Binding the edge of a β-sheet in an FeS cluster biogenesis protein

The edge of a β-sheet poses a mixed chemical problem. Its backbone groups need hydrogen-bond partners once water is displaced, while the side chains around them range from oily to charged, and a binder has to accommodate all of these at once. The target here, an FeS cluster biogenesis domain-containing protein from the Terrabacteria group, presents such a site. All structures and binding outcomes below are computed predictions, not measurements.

Target sequence: MIWGVKLITITETAAGKLKGILDEEGQPEAALRVIVVPSGQGAQYMLALEDAPKSDDLVLSENGVRVVVDTDSLPLLDGAEIDYADSLDRSGFVISNPNIAPTGGGCACGGNCGCGAAH

Starting minibinder, 92 residues: SNLRNMFVLLTLKGRFIWIVEVVLKSGITFMRRVEAKSLDEGVRLMERWFDELIAEAKSESERREIEEAKRVFLEFAELMRKVAEELLARRQ

This is the structural model for those sequences.
Amino acid sequence: MIWGVKLITITETAAGKLKGILDEEGQPEAALRVIVVPSGQGAQYMLALEDAPKSDDLVLSENGVRVVVDTDSLPLLDGAEIDYADSLDRSGFVISNPNIAPTGGGCACGGNCGCGAAH
Amino acid sequence: SNLRNMFVLLTLKGRFIWIVEVVLKSGITFMRRVEAKSLDEGVRLMERWFDELIAEAKSESERREIEEAKRVFLEFAELMRKVAEELLARRQ
């Protein structure tokens, strides 16, 4: 039993956007690969569409979308959520990971977190 | 660094979609999405965006925060180049 491991999740909005991208690519069966790149400031991420997961990949399904993670990356993605920001100037996938990144009810990067909030 | 979210998505057709979010100590947030046909093109577009933010900064402190975010982004982009090259190689 893998203790403390939670499944990475994808929101309904992100799943819908991913399905749209997959249709444009002509590959409705492809998945979203999440790649964790270690850094001194916490985790950084690369996303890639994947049509041929490896035999040792972890494949998860949620909201009709497959998410692929290399097994070595799974502990770093514990409890992470993939969402999609959709606004005039913000359009793209967003990963929220409360177990790895500072969270405390807001951002903890030197105490200057929060969109639009003044210190 | 002041970078909160920094993502790149490699599509099956080889396009790169970048999302970068910068959060200042004041709480002001900037976010940018670019699409490009190569990693280097995406990086150049994002560098242009950072340069615009730097030029429009309201104070020296704000400008320095954005300059630091740009440096962190460029370091991230170099790491992503290696990852992208490996992914594209696997697809062949």

The binder's first strand pairs with the backbone of target L47 and L49, and the loop that follows meets target E24 and E25. Its second helix lies across target I35, V37 and M46. Each design makes one change to the reference, meaning the best design so far, which at first is the starting sequence.

Design 1. L24A shortens a leucine in the binder's second strand that has no lasting contact with the target. It seems from the prediction that this variant binds far less strongly than the reference. No reliable bound arrangement emerges, so contacts cannot explain the loss. The leucine may help hold the binder's own fold together.

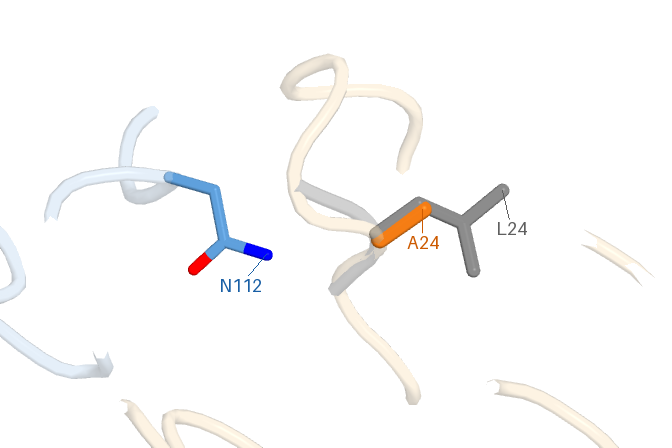
L24A, laid onto the reference pose near target N112, with the old side chain gray, the new one orange and the target blue. These views use one predicted model apiece and draw its polar contacts as dashes; the description keeps to bonds found in a majority of the models.

Design 2. K13N puts a short, neutral amide in the binder's loop. The lysine rests against target E25 and hydrogen-bonds to the backbone of E24, while its own backbone bonds to E25. Introduce K13N and what you get is a large decline in predicted binding. The variant cannot be placed on the target with confidence. A long, positive side chain plausibly suits this acidic patch better.

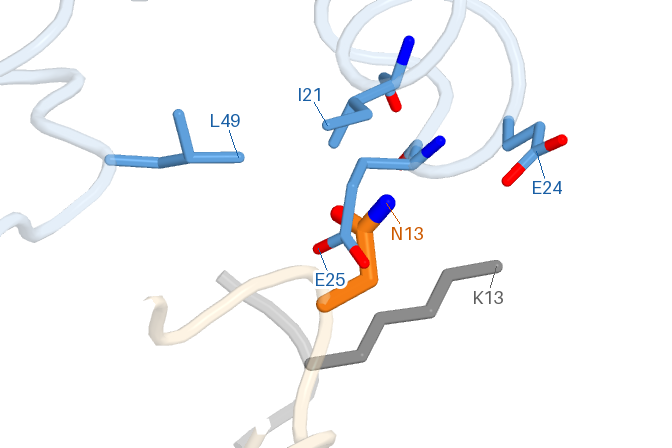
K13N, laid onto the reference pose beside target I21, E24, E25 and L49.

Design 3. R90K exchanges one positive residue for another near the end of the binder's second helix, where the arginine makes no steady target contact. After R90K, the binder is expected to bind far more loosely, so the starting sequence remains the reference. The variant's placement is uncertain, and the contacts offer no explanation for so large an effect.

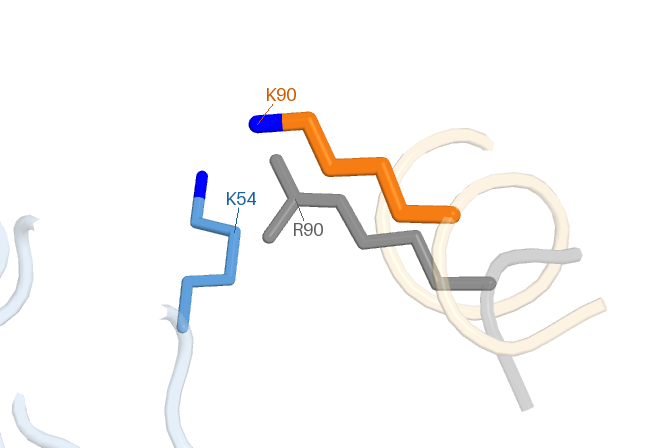
Binder R90K, laid onto the reference pose near target K54.

Design 4. F76R replaces an aromatic ring in the second helix, which lies against target Q44, with a flexible, charged side chain. In this model, F76R appears to leave the binder better at binding the target. The arginine still touches Q44, but the binder shifts, and its M80 trades contact with target M46 for Q44. The benefit may come from this resettling as much as from the arginine itself. F76R is carried forward.

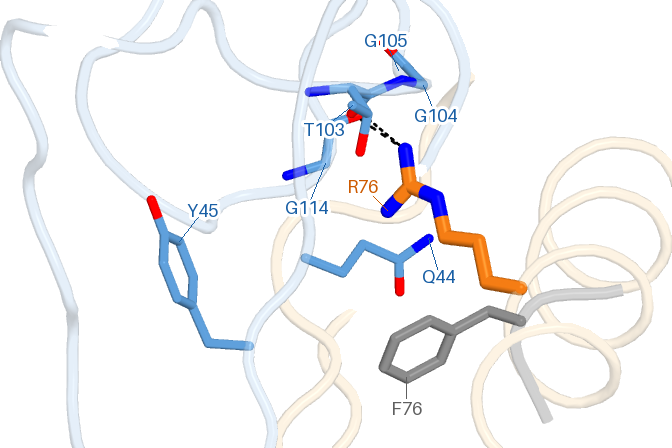
F76R with target Q44, Y45, T103, G104 and G105.

Design 5. L12K places a positive charge in the binder's loop, where leucine nestles against target Q27, L49 and E50. Computed for L12K: weaker binding to the target. The lysine keeps Q27 and L49, leaves E50 and forms a salt bridge with D51. Elsewhere, binder F7 reaches target I95, and binder M80 gains contact with target M46 as L87 loses it. The salt bridge probably fails to repay the cost of putting a charge where leucine fits.

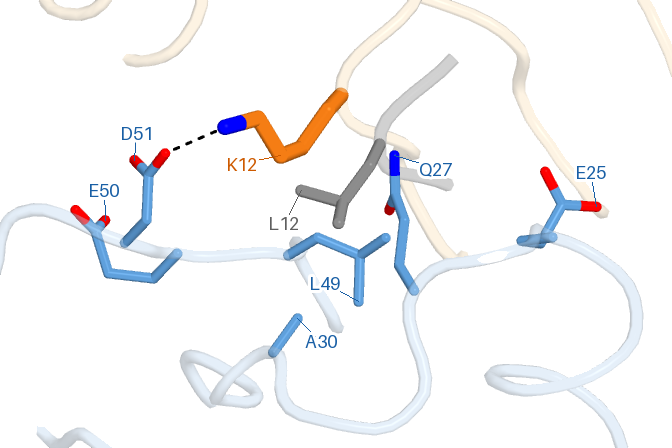
L12K among target Q27, L49, E50 and D51.

Design 6. M6T puts a short, branched residue in the first strand, in place of a methionine that only grazes target Q44. The variant seems, by prediction, to bind less strongly than the reference. Threonine makes no lasting target contact. So faint a lost contact hardly explains the result, though the longer side chain may help seat this end of the strand.

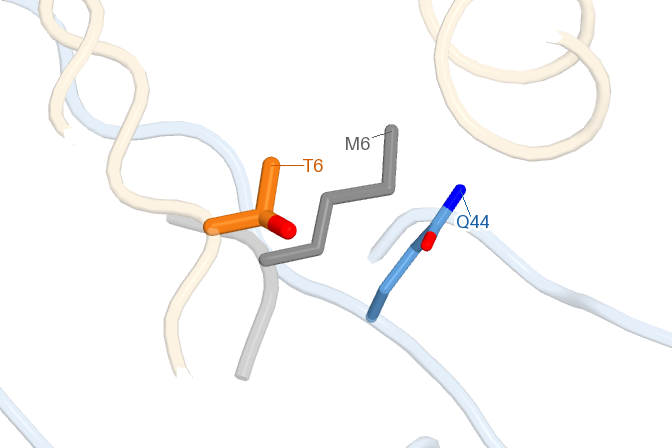
M6T beside target Q44.

Design 7. L12H brings a polar ring to the loop position where leucine touches target Q27, L49 and E50. Introduce L12H and predicted binding falls steeply. Histidine contacts Q27, L49 and D51, while binder M31 loses its contact with target R90. Taken with the lysine result, this suggests that the site prefers a nonpolar side chain next to target L49, and that a rigid polar ring is especially hard to fit.

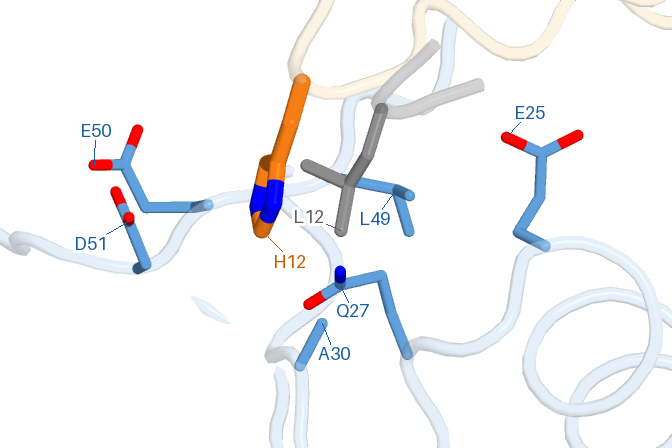
L12H among target Q27, L49, E50 and D51.

Design 8. F7N swaps a first-strand phenylalanine, packed against target L47 and F93, for a small amide. After F7N, the binder is predicted to bind tighter. The asparagine gives up that packing and hydrogen-bonds to the backbone of target F93. Satisfying a backbone polar group is apparently worth more here than the ring's hydrophobic contact. F7N joins F76R in the reference.

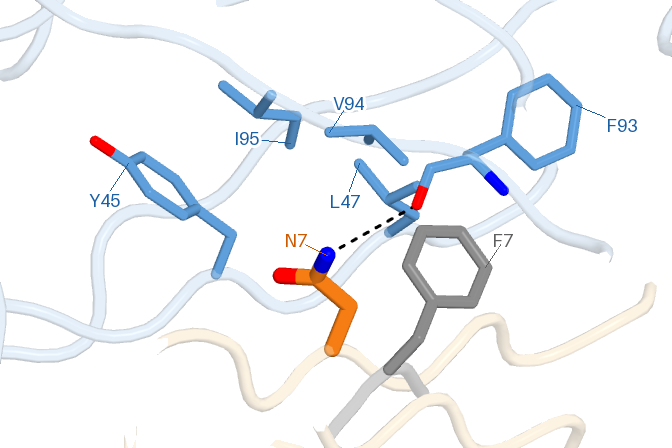
F7N with target Y45, L47, F93, V94 and I95.

Design 9. R76F restores the helix phenylalanine. In the current reference, the arginine hydrogen-bonds to target S39 and T103 and leans on Q44 and T103. In this model, R76F leaves the binder no better or worse at binding. The ring meets target Q44 and Y45, binder L79 reaches target V37, and binder M80 loses Q44. New packing may offset the lost hydrogen bonds, so arginine's earlier advantage seems to depend on context. R76 stays.

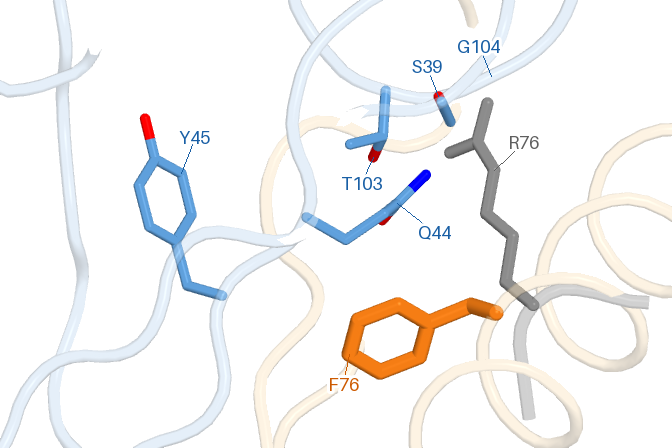
R76F with target S39, Q44, Y45 and T103.

Design 10. R91F replaces an arginine at the end of the second helix that hydrogen-bonds to the backbone of target L49. Computed for R91F: weaker binding than the reference. The phenylalanine rests against target E50, but its ring cannot donate the hydrogen bond. It is probably also a poorer neighbor for an acidic residue than arginine is.

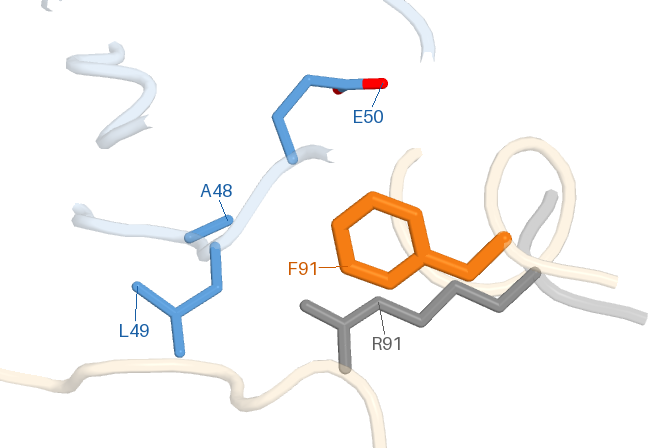
R91F beside target A48, L49 and E50.

Design 11. R4K changes a first-strand arginine that sits near another positive residue, target R90. It seems that the variant's predicted binding is about as strong as the reference's. Lysine retains the charge and makes no persistent target contact, which may be why little changes. The reference keeps R4.

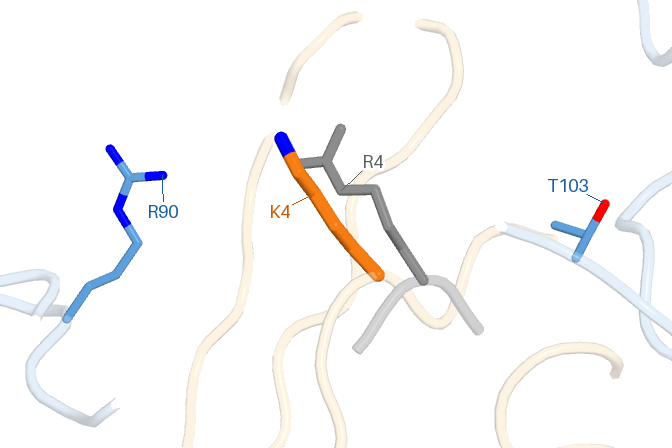
R4K near target R90 and T103.

Design 12. L10S puts a small hydroxyl side chain in the pairing strand. The leucine covers target M46 and A48, and its backbone bonds to L47 and L49. Introduce L10S and what you get is a decline in modelled binding. Serine preserves the backbone bonds and the A48 contact but loses M46, and binder L87 parts from target I35 and M46. The leucine likely helps strand and helix pack together over this oily patch.

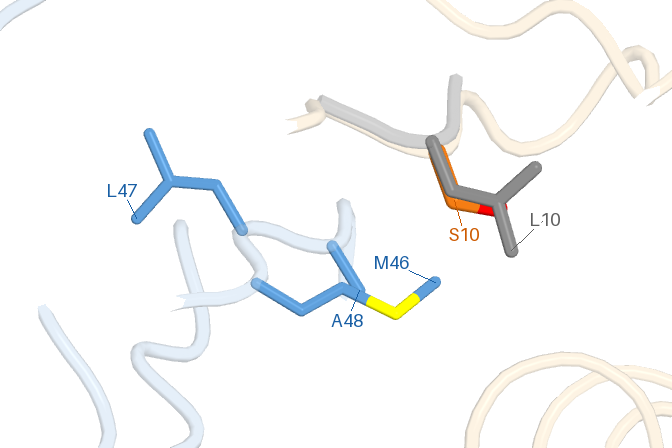
L10S against target M46, L47 and A48.

Design 13. R4S removes the binder's positive charge from the neighborhood of target R90. After R4S, the binder is expected to bind as before. Serine has no steady contact with the target. Any repulsion between the arginines is probably weak, perhaps because water screens it, and the change is not kept.

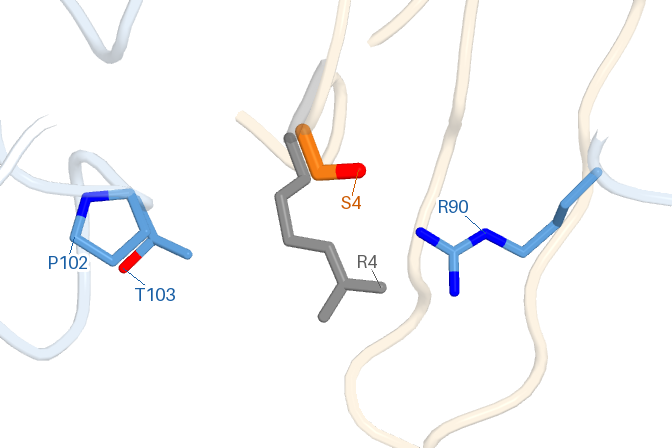
R4S near target R90, P102 and T103.

Design 14. E68L makes an acidic position in the second helix hydrophobic. The glutamate has no regular contact with the target. In this model, E68L appears to make no difference to binding. The leucine also stays clear of the target, so its oily surface presumably has nothing there to pack against.

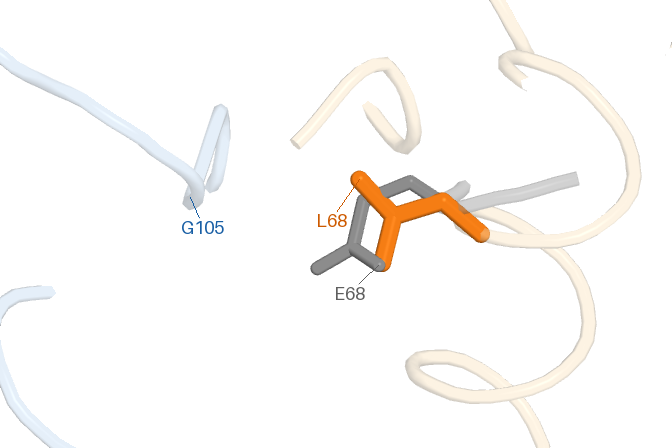
E68L with target G105.

Design 15. V72D adds a negative charge one turn further along that helix, where valine does not engage the target. Computed for V72D: essentially unaltered binding. Aspartate only brushes target Q41, which suggests a position on the rim of the interface where a charge can stay hydrated.

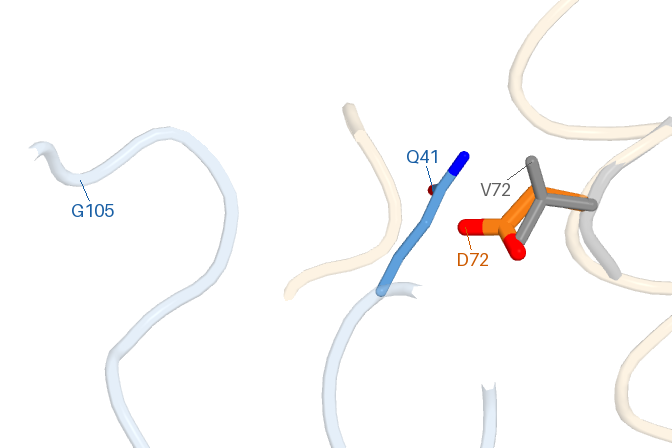
V72D near target Q41 and G105.

Design 16. L79Y enlarges a helix residue that lies against target S39. It seems from the model that this variant binds about as strongly as the reference. Tyrosine spans target P38 and S39, and binder F16 gains contact with target M46. The added packing may be too shallow to matter, and the reference keeps L79.

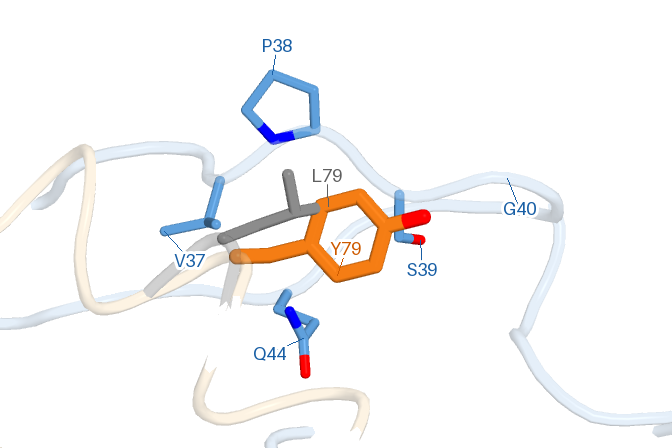
L79Y with target V37, P38, S39 and Q44.

Design 17. L9S shrinks a first-strand leucine that sits among target I21, L47, A48 and L49. Introduce L9S and the prediction is a large drop in binding. Serine retains only L47, while further away binder R90 comes against target K54. The likely cause is a poorly filled hydrophobic hollow between the target's helix and strand, now holding a polar hydroxyl.

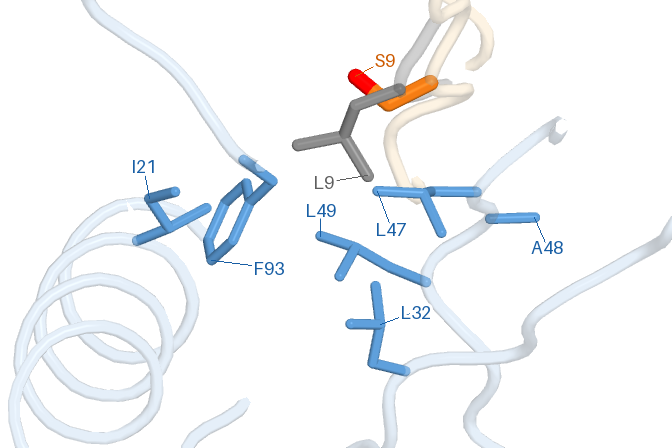
L9S among target I21, L47, A48, L49 and F93.

Design 18. R4W places a bulky aromatic ring where the binder's arginine approaches target R90. After R4W, the modelled binder likely binds as before. Tryptophan merely skims target T103, G104 and G105. With lysine, serine and tryptophan all behaving like arginine, this side chain appears to contribute little.

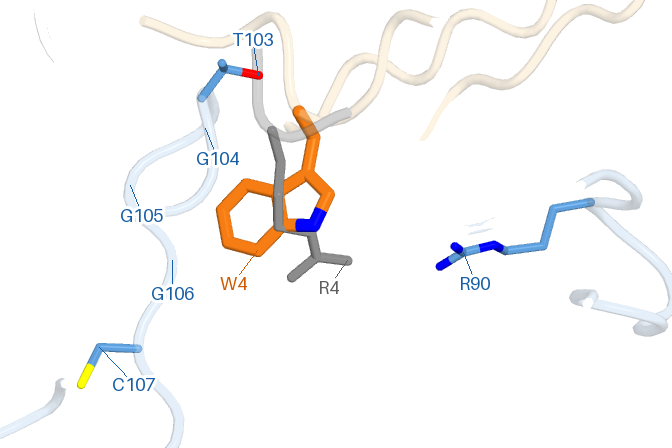
R4W near target R90, T103, G104 and G105.

Design 19. I19T keeps a branched side chain in the second strand but gives it a hydroxyl. The isoleucine rests on target G92. In this model, I19T appears to leave the binder far better at binding the target. Threonine still covers G92 and adds a hydrogen bond to the backbone of F93. Binder M6 now pairs backbones with target Y45, and binder N7 packs against Y45 and I95. Binder L10 loses target A48, binder A84 loses M46, and binder R90 no longer sits near the like-charged target R33. The new hydroxyl bond plausibly seats the binder so that strand pairing extends. I19T is kept.

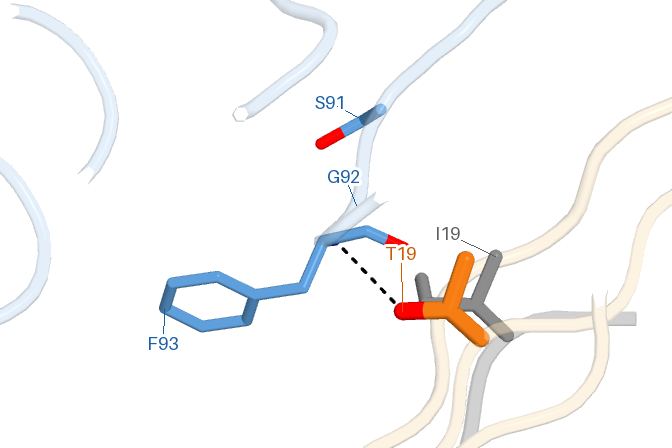
I19T beside target S91, G92 and F93.

Design 19 is the best overall, carrying F7N, I19T and F76R. It is predicted to bind far better than the start, and its interface is modelled with confidence.

Final sequence: SNLRNMNVLLTLKGRFIWTVEVVLKSGITFMRRVEAKSLDEGVRLMERWFDELIAEAKSESERREIEEAKRVFLERAELMRKVAEELLARRQ

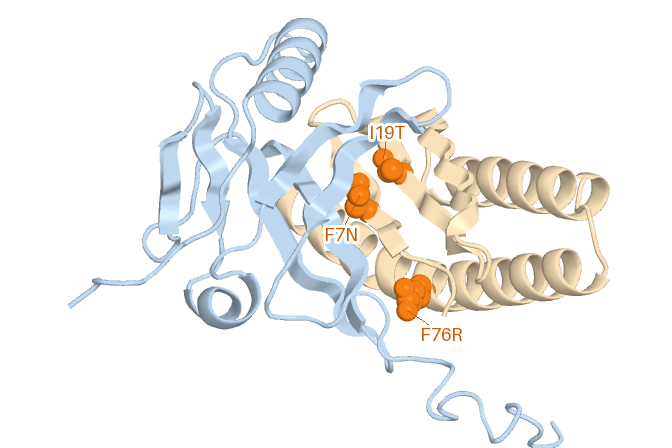
The final complex, with the target pale blue, the binder pale orange and the side chains of F7N, I19T and F76R as orange spheres.

For this target, the predictions favor a binder strand that pairs with the backbone of target Y45, L47 and L49 and carries substantial nonpolar side chains. Binder L9 fills the space beside target I21, L10 appears to support packing around target M46, and L12 covers target L49. Serine at 9 or 10 is disfavored, as is lysine or histidine at 12, even when a salt bridge forms. Binder M80, V83 and L87 cover the neighboring hydrophobic surface, though no design tests them.

Beside the backbone of target F93, the predictions favor small polar side chains that can hydrogen-bond: asparagine at binder position 7 and threonine at 19. They also favor keeping binder K13 against target E24 and E25, and binder R91 within reach of the backbone of target L49. Arginine at binder position 76 helps in one setting and only matches phenylalanine in another.

Binder positions 4, 68, 72 and 79 tolerate the changes tried without predicted gain. Sparse contact does not guarantee such tolerance, however: the predictions favor retaining binder M6, L24 and R90, although their side chains do little directly at the interface.